# Designing a nanobody against a tyrosine protein phosphatase

The nanobody covers a patch of a tyrosine protein phosphatase made of a short helical stretch, strands and neighboring loops. This surface mixes aromatic and aliphatic side chains with charged ones. All structures and outcomes here are computed, and none is measured.

Target sequence: MTAAFIDIPGVRNFRDAGGIGALRRGVLYRSGSLHTLTEEGARKLKDLGLRTVVDLRSPFELETWPDQRYGLDHESLNLPTLPANRGDLDRPWPEDQAGLYTFMPETAGPSLSAVIRRLADPEAVPVVVHCAVGKDRTGLTIAVLQSLLGASDADITADFLLSNLGLGLDEGPIPYIDETGSERLSRPVAAEHIAASLDWIRTQHGTVPGYLYSHGLTDADLDALRANLSA

Starting nanobody: QVQLQESGGGLVQSGGSLRLSCAASRNIRIFNFMGWYRQAPGNQRELVASISRDGITEYVDSVKGRFTISRDIAENTVYLQMNSLNPEDTAVYYCKGFRVKGGKPEEYWGKGTQVTVSS

In silico complex, binder last:
Amino acid sequence: MTAAFIDIPGVRNFRDAGGIGALRRGVLYRSGSLHTLTEEGARKLKDLGLRTVVDLRSPFELETWPDQRYGLDHESLNLPTLPANRGDLDRPWPEDQAGLYTFMPETAGPSLSAVIRRLADPEAVPVVVHCAVGKDRTGLTIAVLQSLLGASDADITADFLLSNLGLGLDEGPIPYIDETGSERLSRPVAAEHIAASLDWIRTQHGTVPGYLYSHGLTDADLDALRANLSA
Amino acid sequence: QVQLQESGGGLVQSGGSLRLSCAASRNIRIFNFMGWYRQAPGNQRELVASISRDGITEYVDSVKGRFTISRDIAENTVYLQMNSLNPEDTAVYYCKGFRVKGGKPEEYWGKGTQVTVSS
Repeated sequence: MTAAFIDIPGVRNFRDAGGIGALRRGVLYRSGSLHTLTEEGARKLKDLGLRTVVDLRSPFELETWPDQRYGLDHESLNLPTLPANRGDLDRPWPEDQAGLYTFMPETAGPSLSAVIRRLADPEAVPVVVHCAVGKDRTGLTIAVLQSLLGASDADITADFLLSNLGLGLDEGPIPYIDETGSERLSRPVAAEHIAASLDWIRTQHGTVPGYLYSHGLTDADLDALRANLSA
Repeated sequence: QVQLQESGGGLVQSGGSLRLSCAASRNIRIFNFMGWYRQAPGNQRELVASISRDGITEYVDSVKGRFTISRDIAENTVYLQMNSLNPEDTAVYYCKGFRVKGGKPEEYWGKGTQVTVSS
């Protein structure tokens, strides 16, 4: 599948996540944050017909780098993938990027459930799902949605790896400020990263739908999502 | 206002060592992180190393194992120990402090200190 990157001035890693499985193009976009969105970028988002922005960032990130809007008339949802405070956990925060990919699905369930329930409504799409750089938290969320729409693991992985190109990570890691306010390096992702998340989900809950049922979704919710997002 | 002052730069032969210091005019615990950045002529400023409020460190790959960032909270100072220097490390090194005050990000930069590594 050829990458569907779209140039949105002021936004990194912006692309169409559709065109795999039954997921149609033009409804589900993914990106880095919109905090540096320009007025020209906002015009392009308006031309895409954007209805909803899903912000997966922490409260700290949202307060510190609020998304720019330029008068766009869309719904904004803040649905954090990770806990707000590292000190609030009964377990250690993962030490590296690989560990993050089993940690995220353990904490992301409520937010994923809310995203899916919202996207079952035709009035909610087209949607942009984003985190800081659109790689990790966004990558998990998009992978779950693509799986629910029948995408193969190979196709999910291929889309996931496009963030390396979208962020220029083949030229080296890039700095960013993480969900707690610490400077980190955003490193390339590998196929085993998203595979670890999907394997964790399937091991713990049997299937991707089973994981979502454990977070309160029903067959009717998933059927509505599929009806809304399918080609 | 917060002022950051670097020191410890200079000329050193390849394979040598230098220790940079960054003295802050205020308690360094106010920063979410502090770090060292460098800029060679004709290049963009790049991260070298950072240290968070909780003491967690990050290093760019080209300096891992050779450079160590540390701090002395009592002296309001952050250090960069640079070992096994090579000519590619030649740059102006800047200290940065980052904080969020009242929900607003604030960056503070030193004026820089030159490091020159001769071959």

Residues are numbered sequentially along each chain, without an antibody numbering scheme.

At the start, the binder's CDR3 rests on target Phe60, Thr64, Trp65 and Ile177. Its CDR1, CDR2 and framework line the target strand around Glu183 and reach Arg187. Every change is in the binder, and each variant is compared with the current lead, initially the starting design.

## CDR2 and CDR3 beside the strand and helix

What does Ser50Pro do in CDR2?

Result: It is computed to be strongly unfavorable and is dropped. Ser50 hydrogen-bonds to the backbone of target Glu183, whereas the variant has no reliable pose. Proline lacks the hydroxyl, and its ring may also distort the binder's own strand.

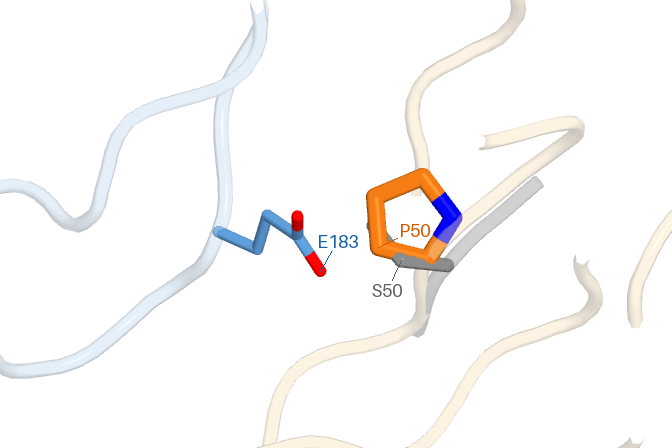
Ser50Pro near target Glu183, with the old side chain gray, the new one orange and target residues blue. The close-ups each come from a single predicted structure, whose polar contacts are dashed; only those that persist from model to model count as bonds in the text.

How does Gly103Tyr fare in CDR3?

Result: Predicted binding is essentially unchanged, so glycine stays. Gly103 only grazes target Glu63 and Thr64, while tyrosine lies against Phe60 and Glu63. Binder Glu58 also gains a hydrogen bond to the backbone of target Leu185. Added contact need not bring added benefit.

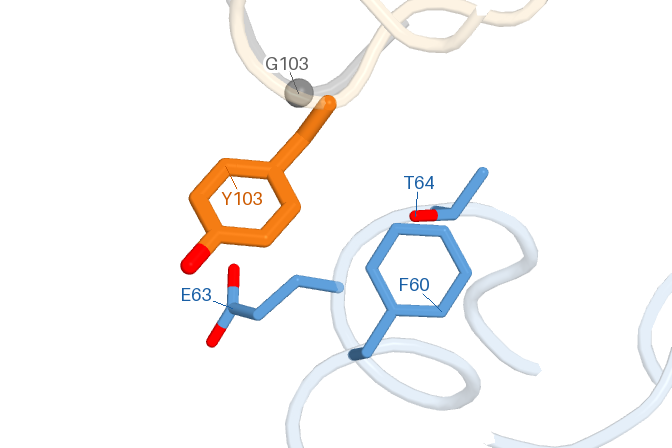
Gly103Tyr with target Phe60, Glu63 and Thr64.

What follows from Pro105Phe, further along CDR3?

Result: The change is predicted to diminish binding greatly, and proline is retained. Pro105 sits against target Thr64, but phenylalanine yields no dependable placement. The compact, rigid proline may shape the loop or fill a space too small for an aromatic ring.

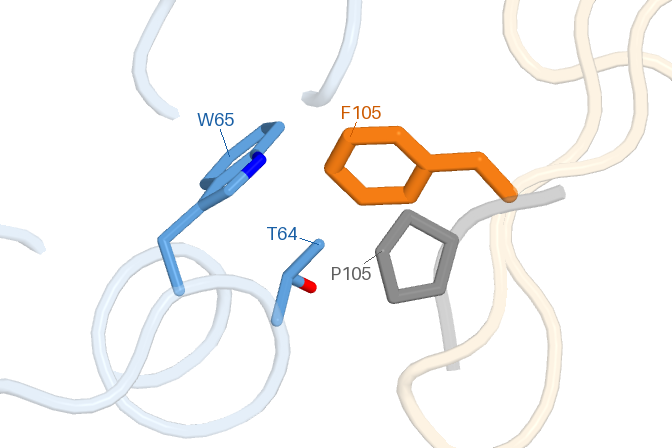
Pro105Phe with target Thr64 and Trp65.

## The CDRs and the rim around Arg184

What happens with Ile30Arg + Ile56Val + Lys101Val, one change in each CDR?

Result: The combination is computed to be favorable and becomes the current lead. Positions 30 and 101 make no lasting target contact before or after, and position 56 still just brushes target Arg184. Elsewhere, binder Val60 now meets target Leu185, and binder Lys96 forms a salt bridge with target Glu183. The benefit may be indirect, and no single change can be credited.

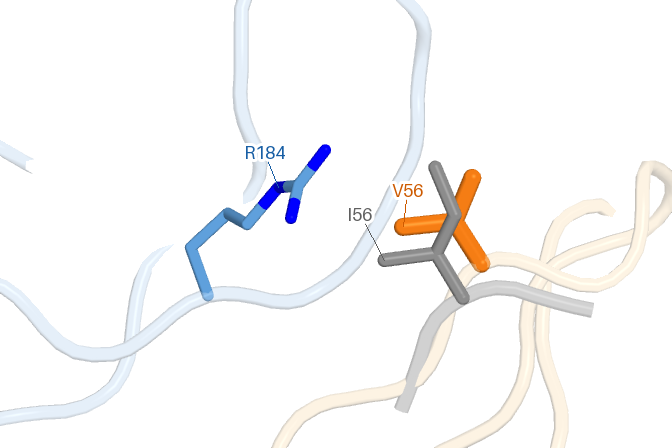
Ile56Val beside target Arg184.

How does an acid at the same CDR2 position, Val56Glu, compare?

Result: It is predicted to boost binding and is carried forward. Where valine scarcely reached target Arg184, glutamate forms salt bridges with both Arg184 and Arg86. This charge pairing apparently outweighs the loss of the binder's Ser50 hydrogen bond and its Val60 contact with target Leu185.

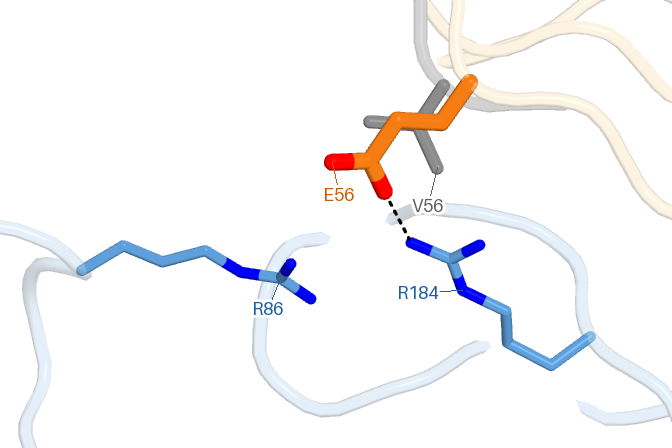
Val56Glu with target Arg86 and Arg184.

What about Thr57Arg, next door?

Result: The computed effect is neutral, and threonine remains. Thr57 skims target Arg184, while the new arginine makes no persistent contact, probably because it points away. Binder Pro105 picks up target Trp65 without evident gain.

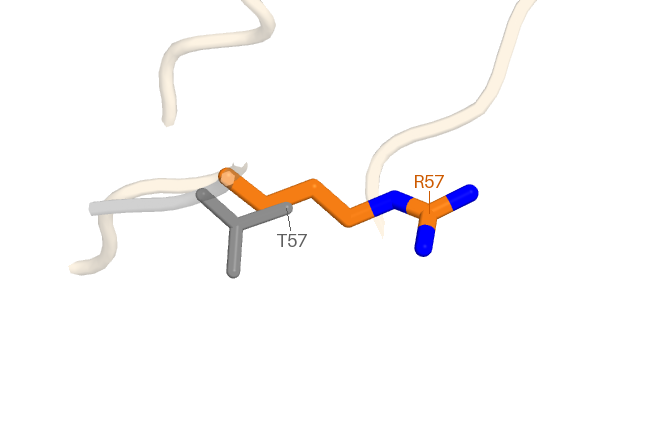
Thr57Arg, with no target residue close enough to be drawn.

## CDR1 over Phe60 and Ile177

What is the effect of Asn32Tyr in CDR1?

Result: This change is computed to be favorable and joins the current lead. Asparagine only grazes target Phe60, Thr180 and Gly181, whereas tyrosine settles against Phe60 and Gly181. A broad ring plausibly suits an aromatic neighbor and the backbone that glycine leaves exposed. Binder Val60 also regains target Leu185, and binder Pro105 contacts target Trp65.

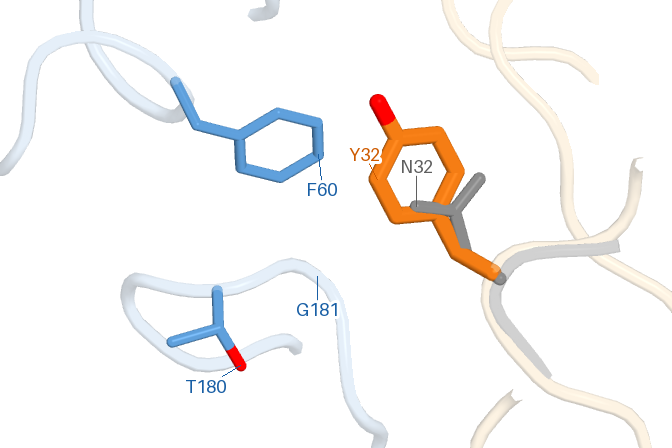
Asn32Tyr with target Phe60, Thr180 and Gly181.

And if that position turns acidic, with Tyr32Asp?

Result: Binding is predicted to diminish sharply, so tyrosine stays. The contacts with target Phe60 and Gly181 give way to an uncertain pose. Aspartate probably covers too little surface and is costly to bury against a nonpolar ring.

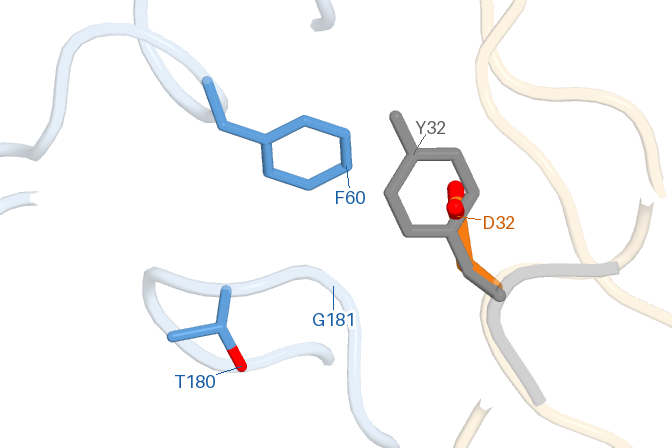
Tyr32Asp laid onto the earlier design's pose, with target Phe60, Thr180 and Gly181.

How does Tyr32Glu + Phe33Trp + Glu58Asn fare across CDR1 and CDR2?

Result: The set is computed to be highly unfavorable and is discarded. No credible pose emerges. Besides replacing Tyr32, it enlarges Phe33, which lies on target Ile177, Ser182 and Glu183. It also removes the charge of Glu58, which pairs with target Arg187 and rests on Arg184 and Leu185. Any of these could contribute.

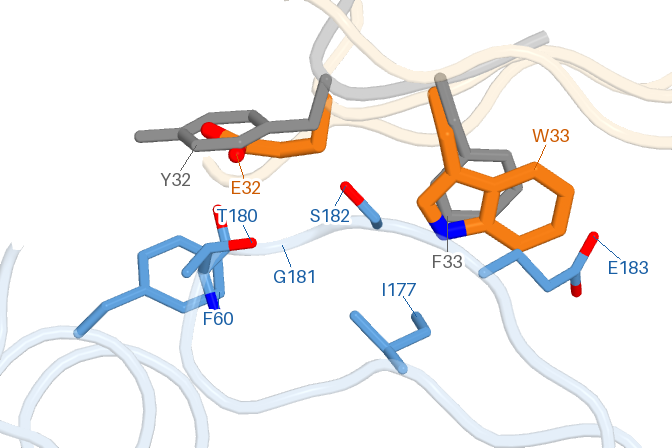
Phe33Trp and Tyr32Glu laid onto the earlier design's pose, with target Phe60, Ile177, Thr180, Gly181, Ser182 and Glu183.

What does Phe33Leu do by itself?

Result: A large drop in binding is predicted, and phenylalanine is kept. Phe33 spans target Ile177, Ser182 and Glu183, but the leucine variant cannot be placed with confidence. Leucine is also hydrophobic, which suggests that the ring's size and flat shape matter.

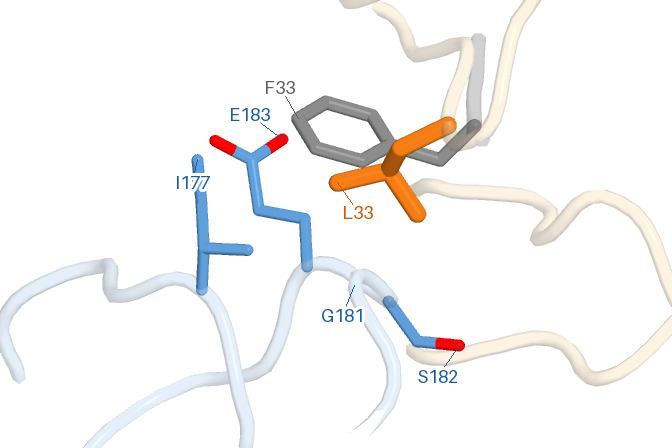
Phe33Leu laid onto the earlier design's pose, with target Ile177, Gly181, Ser182 and Glu183.

## The CDRs along Glu183 and the helix

What comes of Ser50Ile + Val100Ile + Gly103Phe in CDR2 and CDR3?

Result: Together they are computed to be very unfavorable, and none is adopted. In the current lead, Ser50 lightly touches target Glu183, Val100 rests on Phe60, and Gly103 skims Glu63 and Thr64. The variant lacks a trustworthy pose. All three changes add bulk, so crowding is plausible, but their effects cannot be separated.

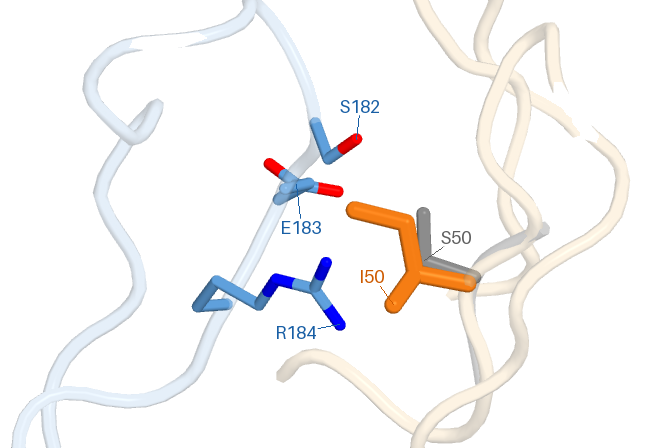
Ser50Ile laid onto the earlier design's pose, with target Ser182, Glu183 and Arg184.

How does Gly103Leu behave as a single change?

Result: It is predicted to diminish binding severely, so glycine remains. The faint contact with target Glu63 and Thr64 is replaced by no convincing pose. Size alone is a poor explanation, since tyrosine was tolerated here in the starting design. Shape or the intervening changes may matter, but the contacts do not settle it.

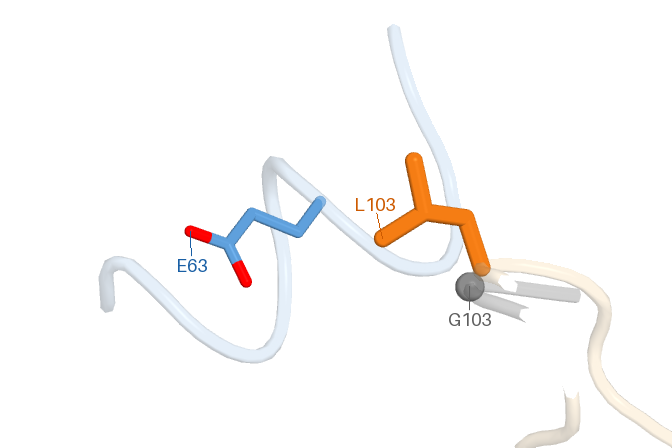
Gly103Leu beside target Glu63.

What about the adjacent CDR3 change, Gly102Arg?

Result: Predicted binding holds about level, and the current lead stands. Neither glycine nor arginine makes sustained contact with the target, so this position probably faces solvent.

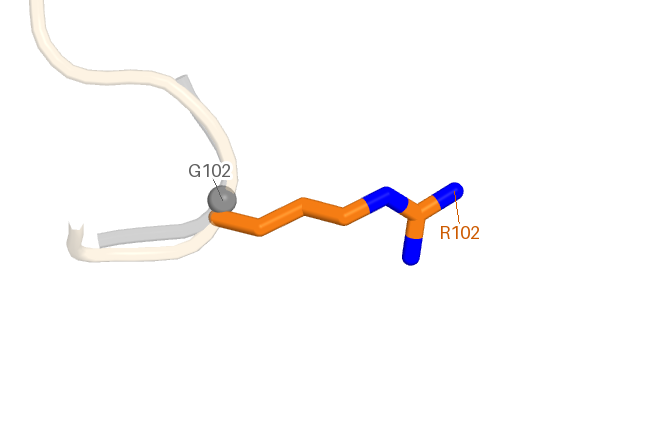
Gly102Arg, with no target residue near enough to be drawn.

Back in CDR1, what does Phe33Ile do?

Result: It is computed to be markedly unfavorable and is not kept. Phenylalanine's packing against target Ile177, Ser182 and Glu183 again gives way to an unreliable pose. Like leucine, branched isoleucine seems unable to stand in for the flat ring.

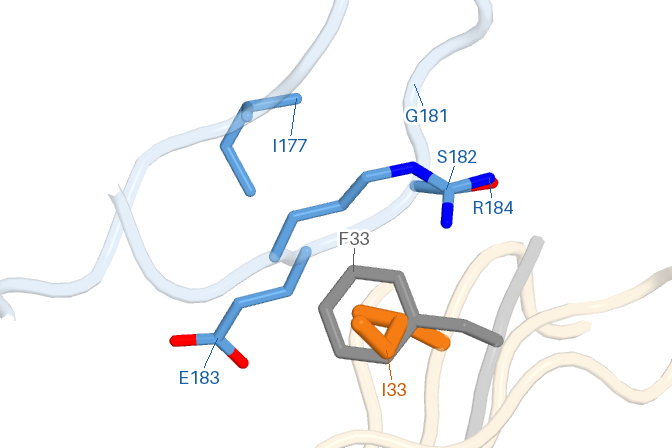
Phe33Ile laid onto the earlier design's pose, with target Ile177, Gly181, Ser182, Glu183 and Arg184.

## The whole interface

The best design carries Ile30Arg + Asn32Tyr + Ile56Glu + Lys101Val. It is predicted to bind far better than the start, although its modelled interface is only moderately confident.

Final nanobody: QVQLQESGGGLVQSGGSLRLSCAASRNIRRFYFMGWYRQAPGNQRELVASISRDGETEYVDSVKGRFTISRDIAENTVYLQMNSLNPEDTAVYYCKGFRVVGGKPEEYWGKGTQVTVSS

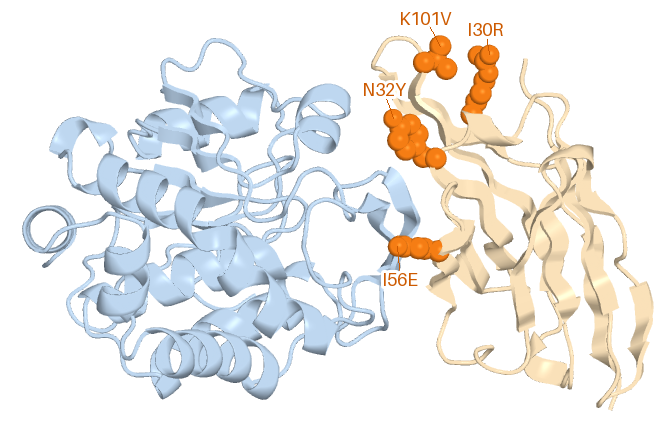
The final complex, with the target pale blue, the binder pale orange and side chains that differ from the start as orange spheres.

The predictions favor aromatic rings in the binder's CDR1: Tyr32 against target Phe60 and Gly181, and Phe33 across Ile177, Ser182 and Glu183. They also favor acids facing the target's arginines, most clearly binder Glu56 between Arg86 and Arg184. Binder Glu58 and Asp61 pair with target Arg187, though neither was changed alone.

In the model, target Glu183 takes a hydrogen bond from binder Tyr37 and a salt bridge from Lys96, while binder Leu47 and Val60 cover target Leu185. The nonpolar CDR3 residues Phe98, Val100 and Pro105 together cover target Phe60, Thr64, Trp65 and Ile177.

The predictions argue against aspartate at binder position 32, leucine or isoleucine at 33, proline at 50, leucine at 103 and phenylalanine at 105. Arginine at 57 or 102, where it finds no partner on the target, offers no computed advantage.